# Tuning a helical minibinder against an RNase H domain

The target is an RNase H type-1 domain-containing protein. Its binding site spans a pair of strands, the loop that joins them and a nearby helix. The binder is a helical miniprotein of 69 residues.

Target sequence: MKVYTDGSGNGKVCYVTADGRVRIKEYENVTNNEAEYLAVLLAVKELKGNLDVYSDSQLVVQQLNRKWSIRKDRLRKYAEMIWKHCEHRRVRFYWIPREKNPAGKVLG

Starting binder: MLERLLRDPAFLRNAREYLDNPRIFEIMMDTFLNAIIDESDDPEERRAAAEMARNAERYRREIVRILRQ

Co-folded model of the target and the binder:
Amino acid sequence: MKVYTDGSGNGKVCYVTADGRVRIKEYENVTNNEAEYLAVLLAVKELKGNLDVYSDSQLVVQQLNRKWSIRKDRLRKYAEMIWKHCEHRRVRFYWIPREKNPAGKVLG
Amino acid sequence: MLERLLRDPAFLRNAREYLDNPRIFEIMMDTFLNAIIDESDDPEERRAAAEMARNAERYRREIVRILRQ
Repeated sequence: MKVYTDGSGNGKVCYVTADGRVRIKEYENVTNNEAEYLAVLLAVKELKGNLDVYSDSQLVVQQLNRKWSIRKDRLRKYAEMIWKHCEHRRVRFYWIPREKNPAGKVLG
Repeated sequence: MLERLLRDPAFLRNAREYLDNPRIFEIMMDTFLNAIIDESDDPEERRAAAEMARNAERYRREIVRILRQ
């Protein structure tokens, strides 16, 4: 199933599934990159089965695909939690332009 | 296309959830229609979904009216 994620430095995160489920959650005291990670974490925690996860954050996508190192401790912990929730199923991470991300439209 | 959406259980569940939020409803509906555009093998179905997506405000108002009656 395709799911789109977005996170904002104001603490709001969102995922939107291809079948139209919209989920919004708010966190305090997070950076933009942390919010982007938390949006992905929320999606993989709540959605089961095989997922194609879309984010407009190149950093998050490349780090979750293990193409870039993760130096920030909090981001690495979120990535580890995401990878743990993806055990025993196929979850793939893709980048999309912000203009094509419905989750960003929700948060806008 | 309208009949297809009104018979789709996932669409109806999401539409009812966002009946009173036009902005989120239209984003939800646009996401659903773009999935059809991307995945359908039927060119007429893709064109109907695209037409509805271009007129999302009108079709939202019609769907909400139907679901509220």

At the start, the binder's second helix lies along target D19, G20 and V22. Its third helix reaches across the strands and loop to target P102, K105 and V106. Each round alters the best design so far and is compared with it. All structures and shifts in binding here are predictions, not measurements.

## The central helix and its neighbor

Q: What does M28H do in the middle of the binder's third helix?

A: Predicted affinity falls sharply. Binder M28 rests against target G20, and with histidine no reliable complex emerges. Glycine leaves the backbone exposed, and a flexible, nonpolar methionine probably covers it better than a rigid, polar ring.

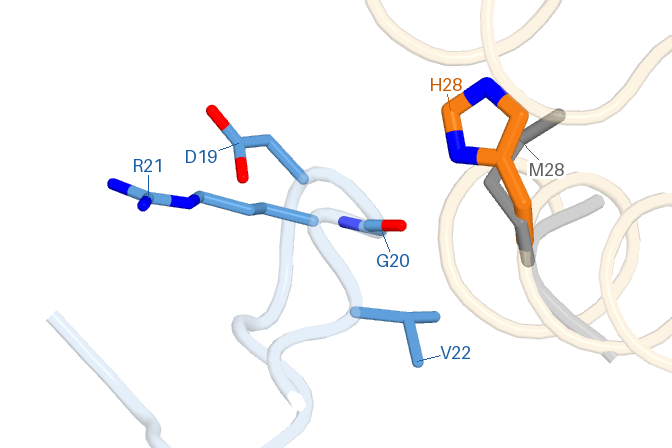
M28H near target D19, G20, R21 and V22, with the old side chain gray, the new one orange and target residues blue. Dashes in these pictures mark polar contacts in a single prediction; the text goes by what most predictions agree on, which may be fewer bonds.

Q: How does I27V, which removes one carbon, compare?

A: It scores about level and is not kept. Valine touches the same target residues as isoleucine, P102, K105 and V106, though binder A10 loses touch with target D19. Either branched side chain seems to suit this patch.

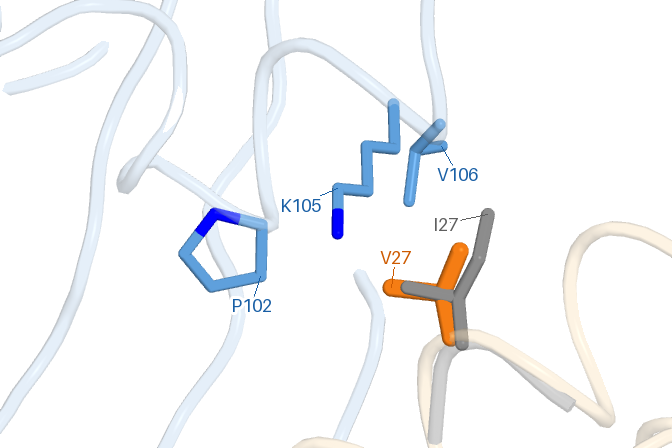
I27V beside target P102, K105 and V106.

Q: What follows from Y18R + D30Q + T31Y?

A: The variant is predicted to bind far worse, and its placement is uncertain. Binder Y18 had leaned on target V22 and hydrogen-bonded to its backbone, D30 had grazed target K105, and T31 had sat against target V16 and A18. Tyrosine may crowd position 31, but the three changes cannot be separated.

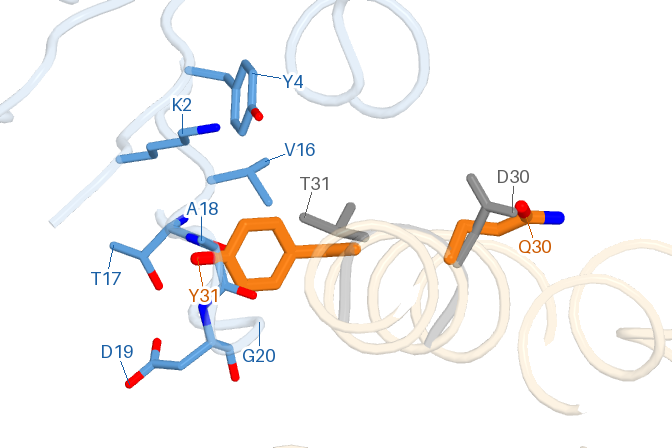
T31Y and D30Q, laid onto the earlier pose, near target Y4, V16, A18 and D19.

Q: How does M28N, a smaller side chain, fare?

A: It scores far below the best design so far. Again there is no dependable pose. Asparagine and histidine differ in shape but are both polar, which suggests that target G20 needs nonpolar cover.

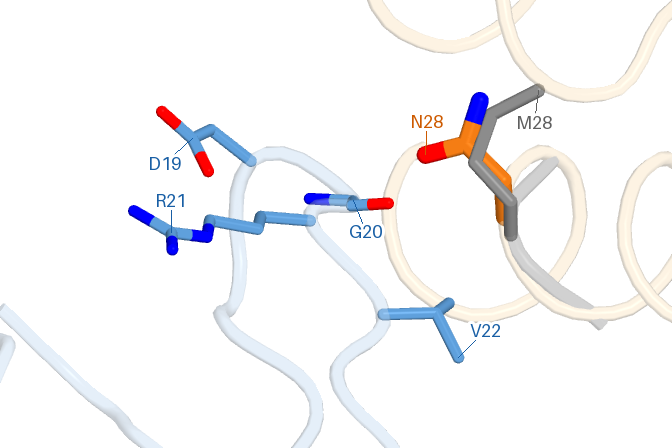
M28N, laid onto the earlier pose, near target D19, G20, R21 and V22.

Q: What about A10S, in the second helix?

A: Predicted affinity is essentially unchanged, and alanine stays. Serine still touches target D19. Binder N14 gains a contact with target R21 while binder I24 loses one with target V106. The added hydroxyl appears to matter little.

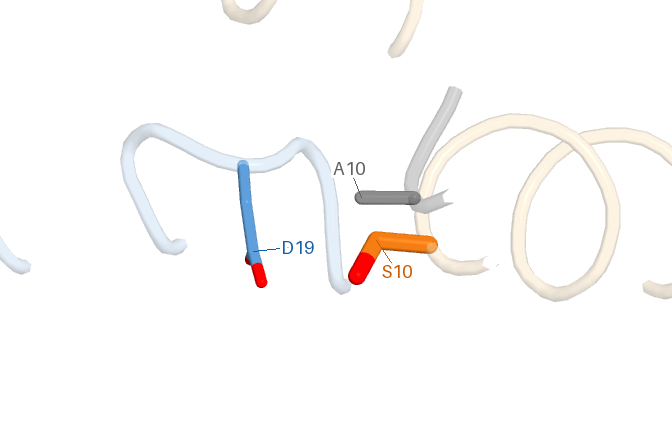
A10S beside target D19.

Q: Where does I27M leave the design?

A: It is far inferior by the score, with no trustworthy placement on the target. Isoleucine and valine both fit against target P102, K105 and V106, so this spot probably needs compact, branched shape as well as nonpolar character.

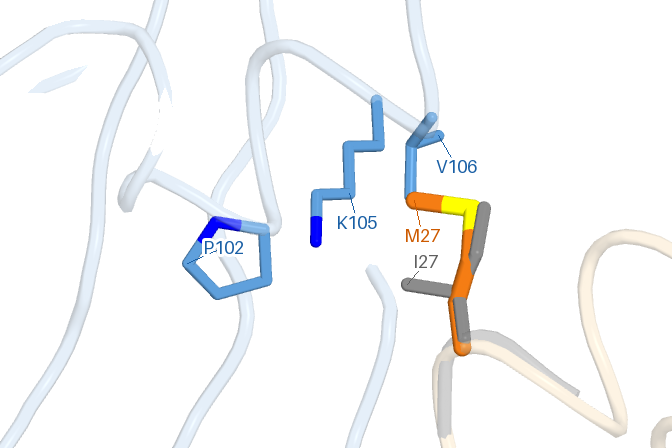
I27M, laid onto the earlier pose, near target P102, K105 and V106.

## Around the target's loop and strands

Q: What comes of L2I + Y18F + F32I?

A: This variant scores above the starting design and is carried forward. Binder F18 stays on target V22 without tyrosine's hydrogen bond. Binder I32 touches target D19 and G20, where phenylalanine reached only D19, and binder position 2 makes no lasting contact. Binder A10 and T31 release target D19 and A18, respectively. A closer fit at the loop may help, but no single change can claim the gain.

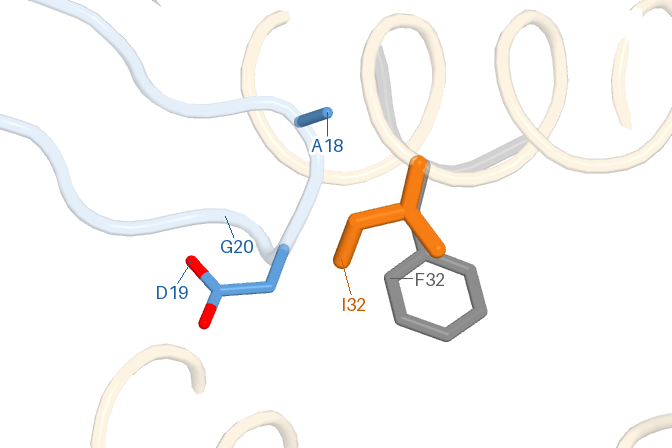
F32I beside target A18, D19 and G20.

Q: And I24A + I32F + D38E?

A: Predicted affinity drops steeply, and no convincing complex forms. Binder I24 had bridged target V22 and V106, I32 had covered the loop, and D38 had no stable contact. Alanine could leave a gap between the valines, though the other changes may contribute.

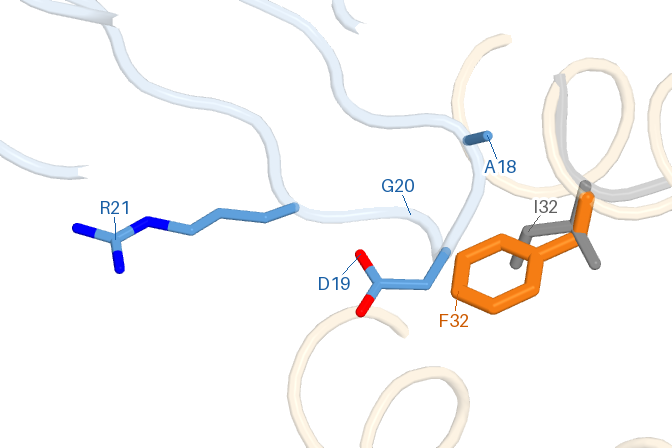
I32F, laid onto the earlier pose, near target A18, D19, G20 and R21.

Q: What happens with T31N?

A: The design is predicted to bind much worse. Binder T31 by now lies against target Y4 and V16, whereas the asparagine variant has no well-defined pose. Threonine's methyl group and compact branching plausibly suit these nonpolar neighbors better than an amide does.

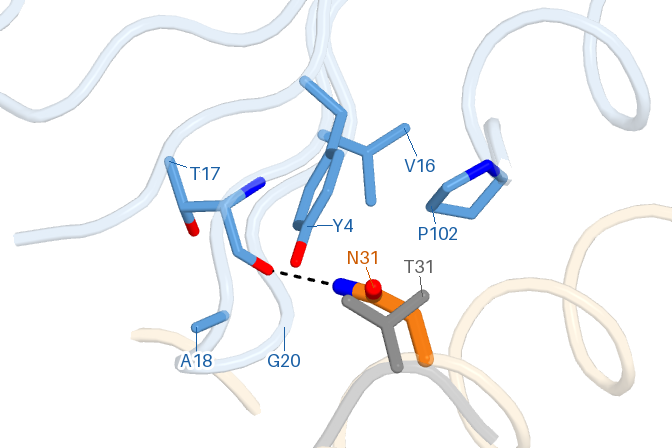
T31N near target Y4, V16, A18 and G20.

## The binder's body and the rim of the site

Q: What is the effect of A56L, in the fifth helix?

A: It is superior by the score and joins the best design so far. Neither residue holds a contact with the target, so contacts do not explain the gain. Leucine might improve the binder's own packing.

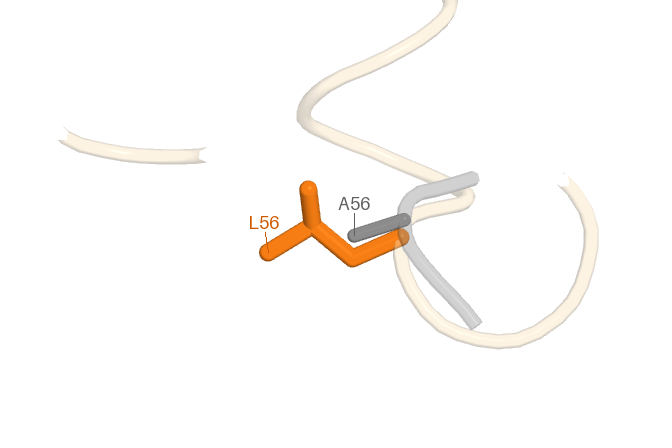
A56L, with no target residue close enough to draw.

Q: How does R23H perform?

A: Predicted affinity falls. Binder R23 hydrogen-bonds to the backbones of target K105 and V106, while histidine keeps only the bond to K105. Arginine's length and multiple donor groups probably let it reach both.

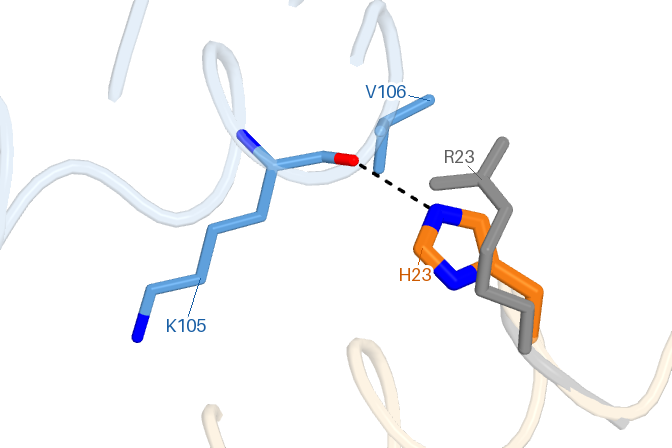
R23H beside target K105 and V106.

Q: What does N14K bring?

A: It scores well below the best design so far, and the binder has no reliable position. Binder N14 had hydrogen-bonded to the backbone of target G20 and nestled against G20 and R21. Lysine is likely too long for this role, and it brings positive charge near target R21.

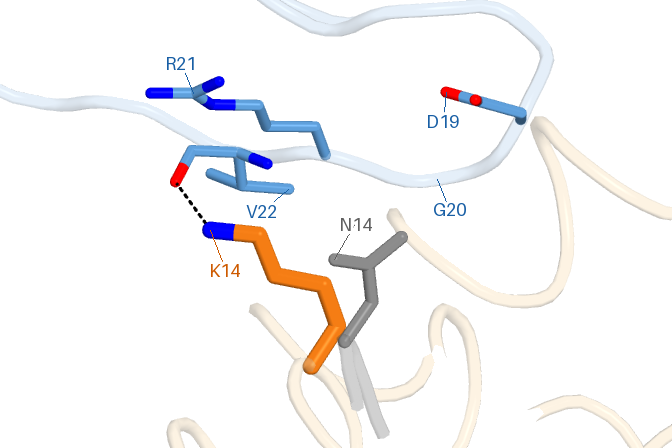
N14K near target D19, G20, R21 and V22.

## Along the third helix

Q: How does the design respond to E39P?

A: It is predicted to bind far worse. Binder E39 forms a salt bridge with target K2, and proline makes no lasting contact. The interface also shifts: binder N14 moves its hydrogen bond from target G20 to V22, binder F18 meets target I24, and binder T31 leaves target Y4. Beyond removing the charge, proline may distort the helix.

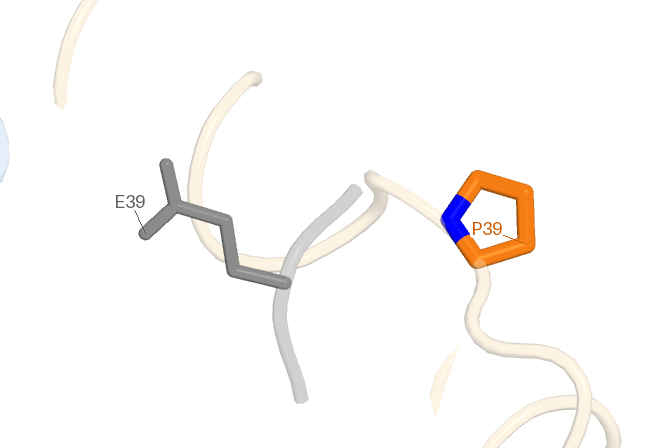
E39P, with the old binder laid onto the new pose and no target residue close enough to draw.

Q: What results from E17D + M28K + D38Q?

A: The variant is much inferior by the score and yields no credible pose. Binder E17 had only brushed target V22, and D38 had no stable contact. Lysine over target G20 fits the pattern of polar replacements for M28, but this round does not isolate it.

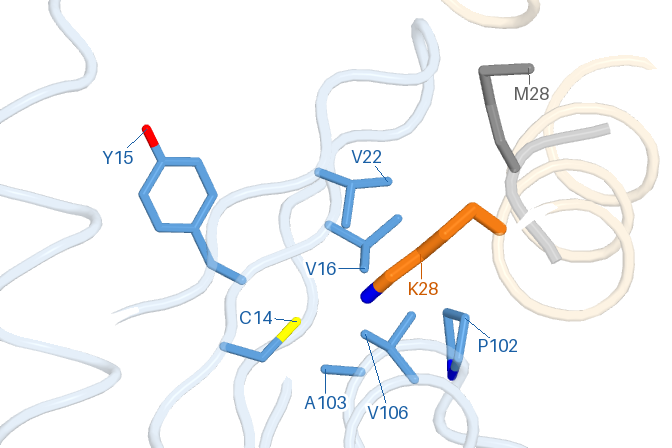
M28K, laid onto the earlier pose, near target V16, V22, P102 and V106.

Q: What does D38N do on its own?

A: Predicted affinity falls a long way. Neither residue keeps a contact with the target, so the contacts offer no explanation. The lost charge may matter at longer range or within the binder. This also shows why position 38 cannot be dismissed in the combined changes.

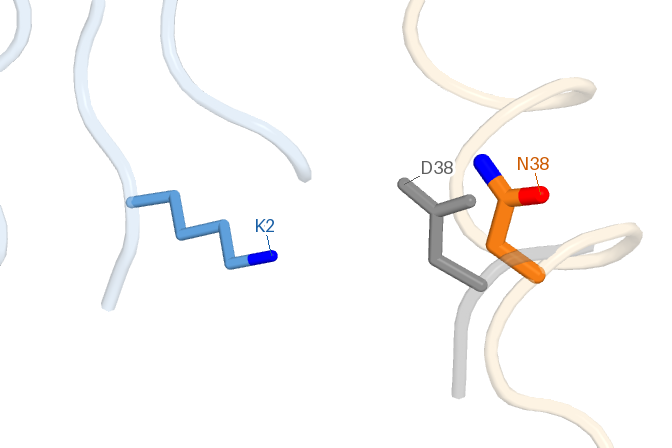
D38N near target K2.

Q: How does I32Q turn out?

A: It scores far below the best design so far. Glutamine keeps the contact with target D19 but loses G20. Phenylalanine also touched only D19, so the problem may be glutamine's polarity as much as the missing contact.

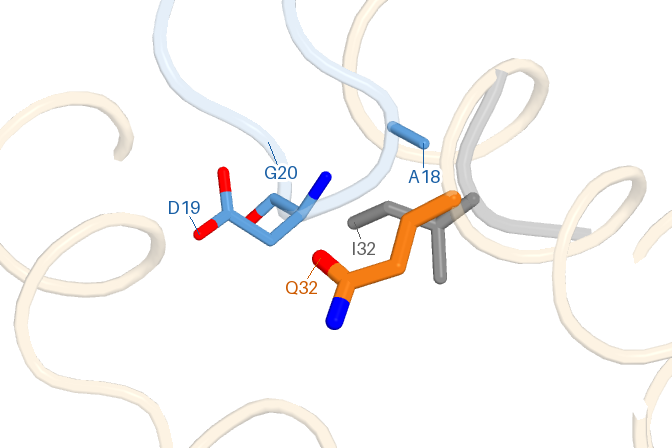
I32Q beside target A18, D19 and G20.

Q: What about M29L?

A: The design is predicted to bind better, and the change is kept. Neither residue has a sustained target contact, and binder N14 even loses its hydrogen bond to target G20. With no contact to explain it, the gain may come from a steadier third helix.

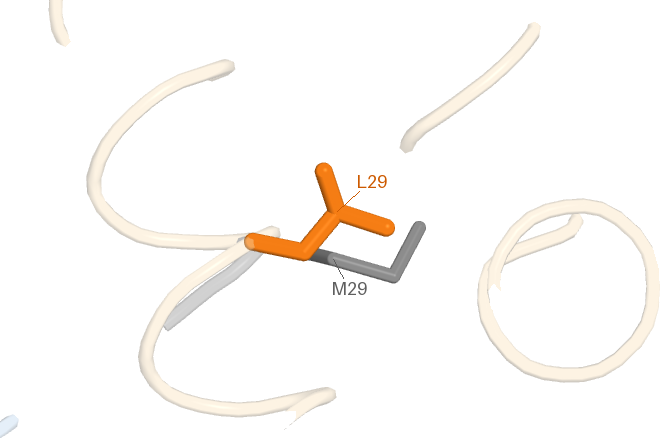
M29L, with no target residue close enough to draw.

Q: What happens with E39Y?

A: Predicted affinity falls sharply. Tyrosine lies against target K2 and hydrogen-bonds to it, but the salt bridge is gone. Taken with the proline result, this suggests that negative charge matters here more than contact alone.

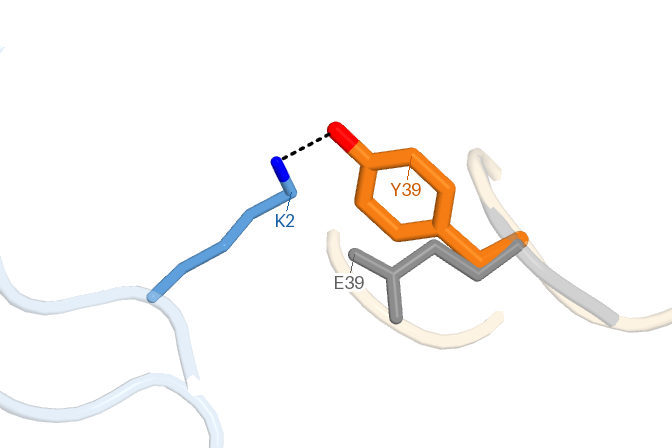
E39Y beside target K2.

## What the target asks of a binder

The best design overall carries L2I + Y18F + M29L + F32I + A56L. It scores far above the start, and its interface is predicted with confidence.

Final binder: MIERLLRDPAFLRNAREFLDNPRIFEIMLDTILNAIIDESDDPEERRAAAEMARNLERYRREIVRILRQ

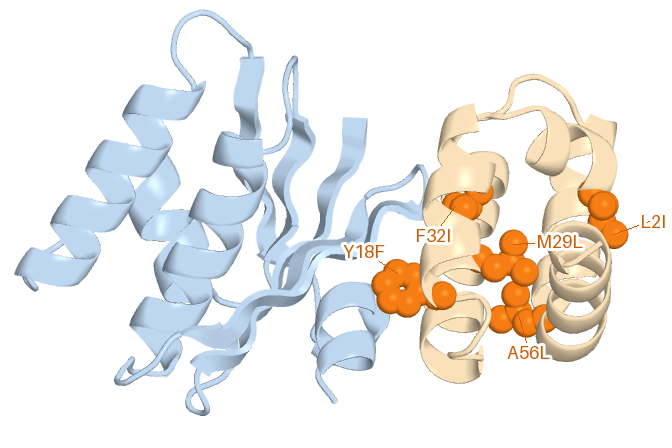
The final complex, with the target pale blue, the binder pale orange and side chains that differ from the start as orange spheres.

The predictions favor a largely nonpolar center. Binder M28 covers target G20 and V22, I32 sits on target D19 and G20, and T31 fits against target Y4 and V16. Binder F18 rests on target V22, and I24 spans target V22 and V106, though neither position was tested alone. Position 27 suits isoleucine or valine against target P102, K105 and V106.

Around that center, the predictions favor specific polar partners: binder N14, now bonded to the backbone of target D19; R23, reaching the backbones of target K105 and V106; and E39, paired with target K2. Away from direct contact, they favor leucine at binder positions 29 and 56.

They argue against polar replacements at binder positions 28 and 32, asparagine at 31, methionine at 27, lysine at 14, histidine at 23, and removing the negative charge at 38 or 39.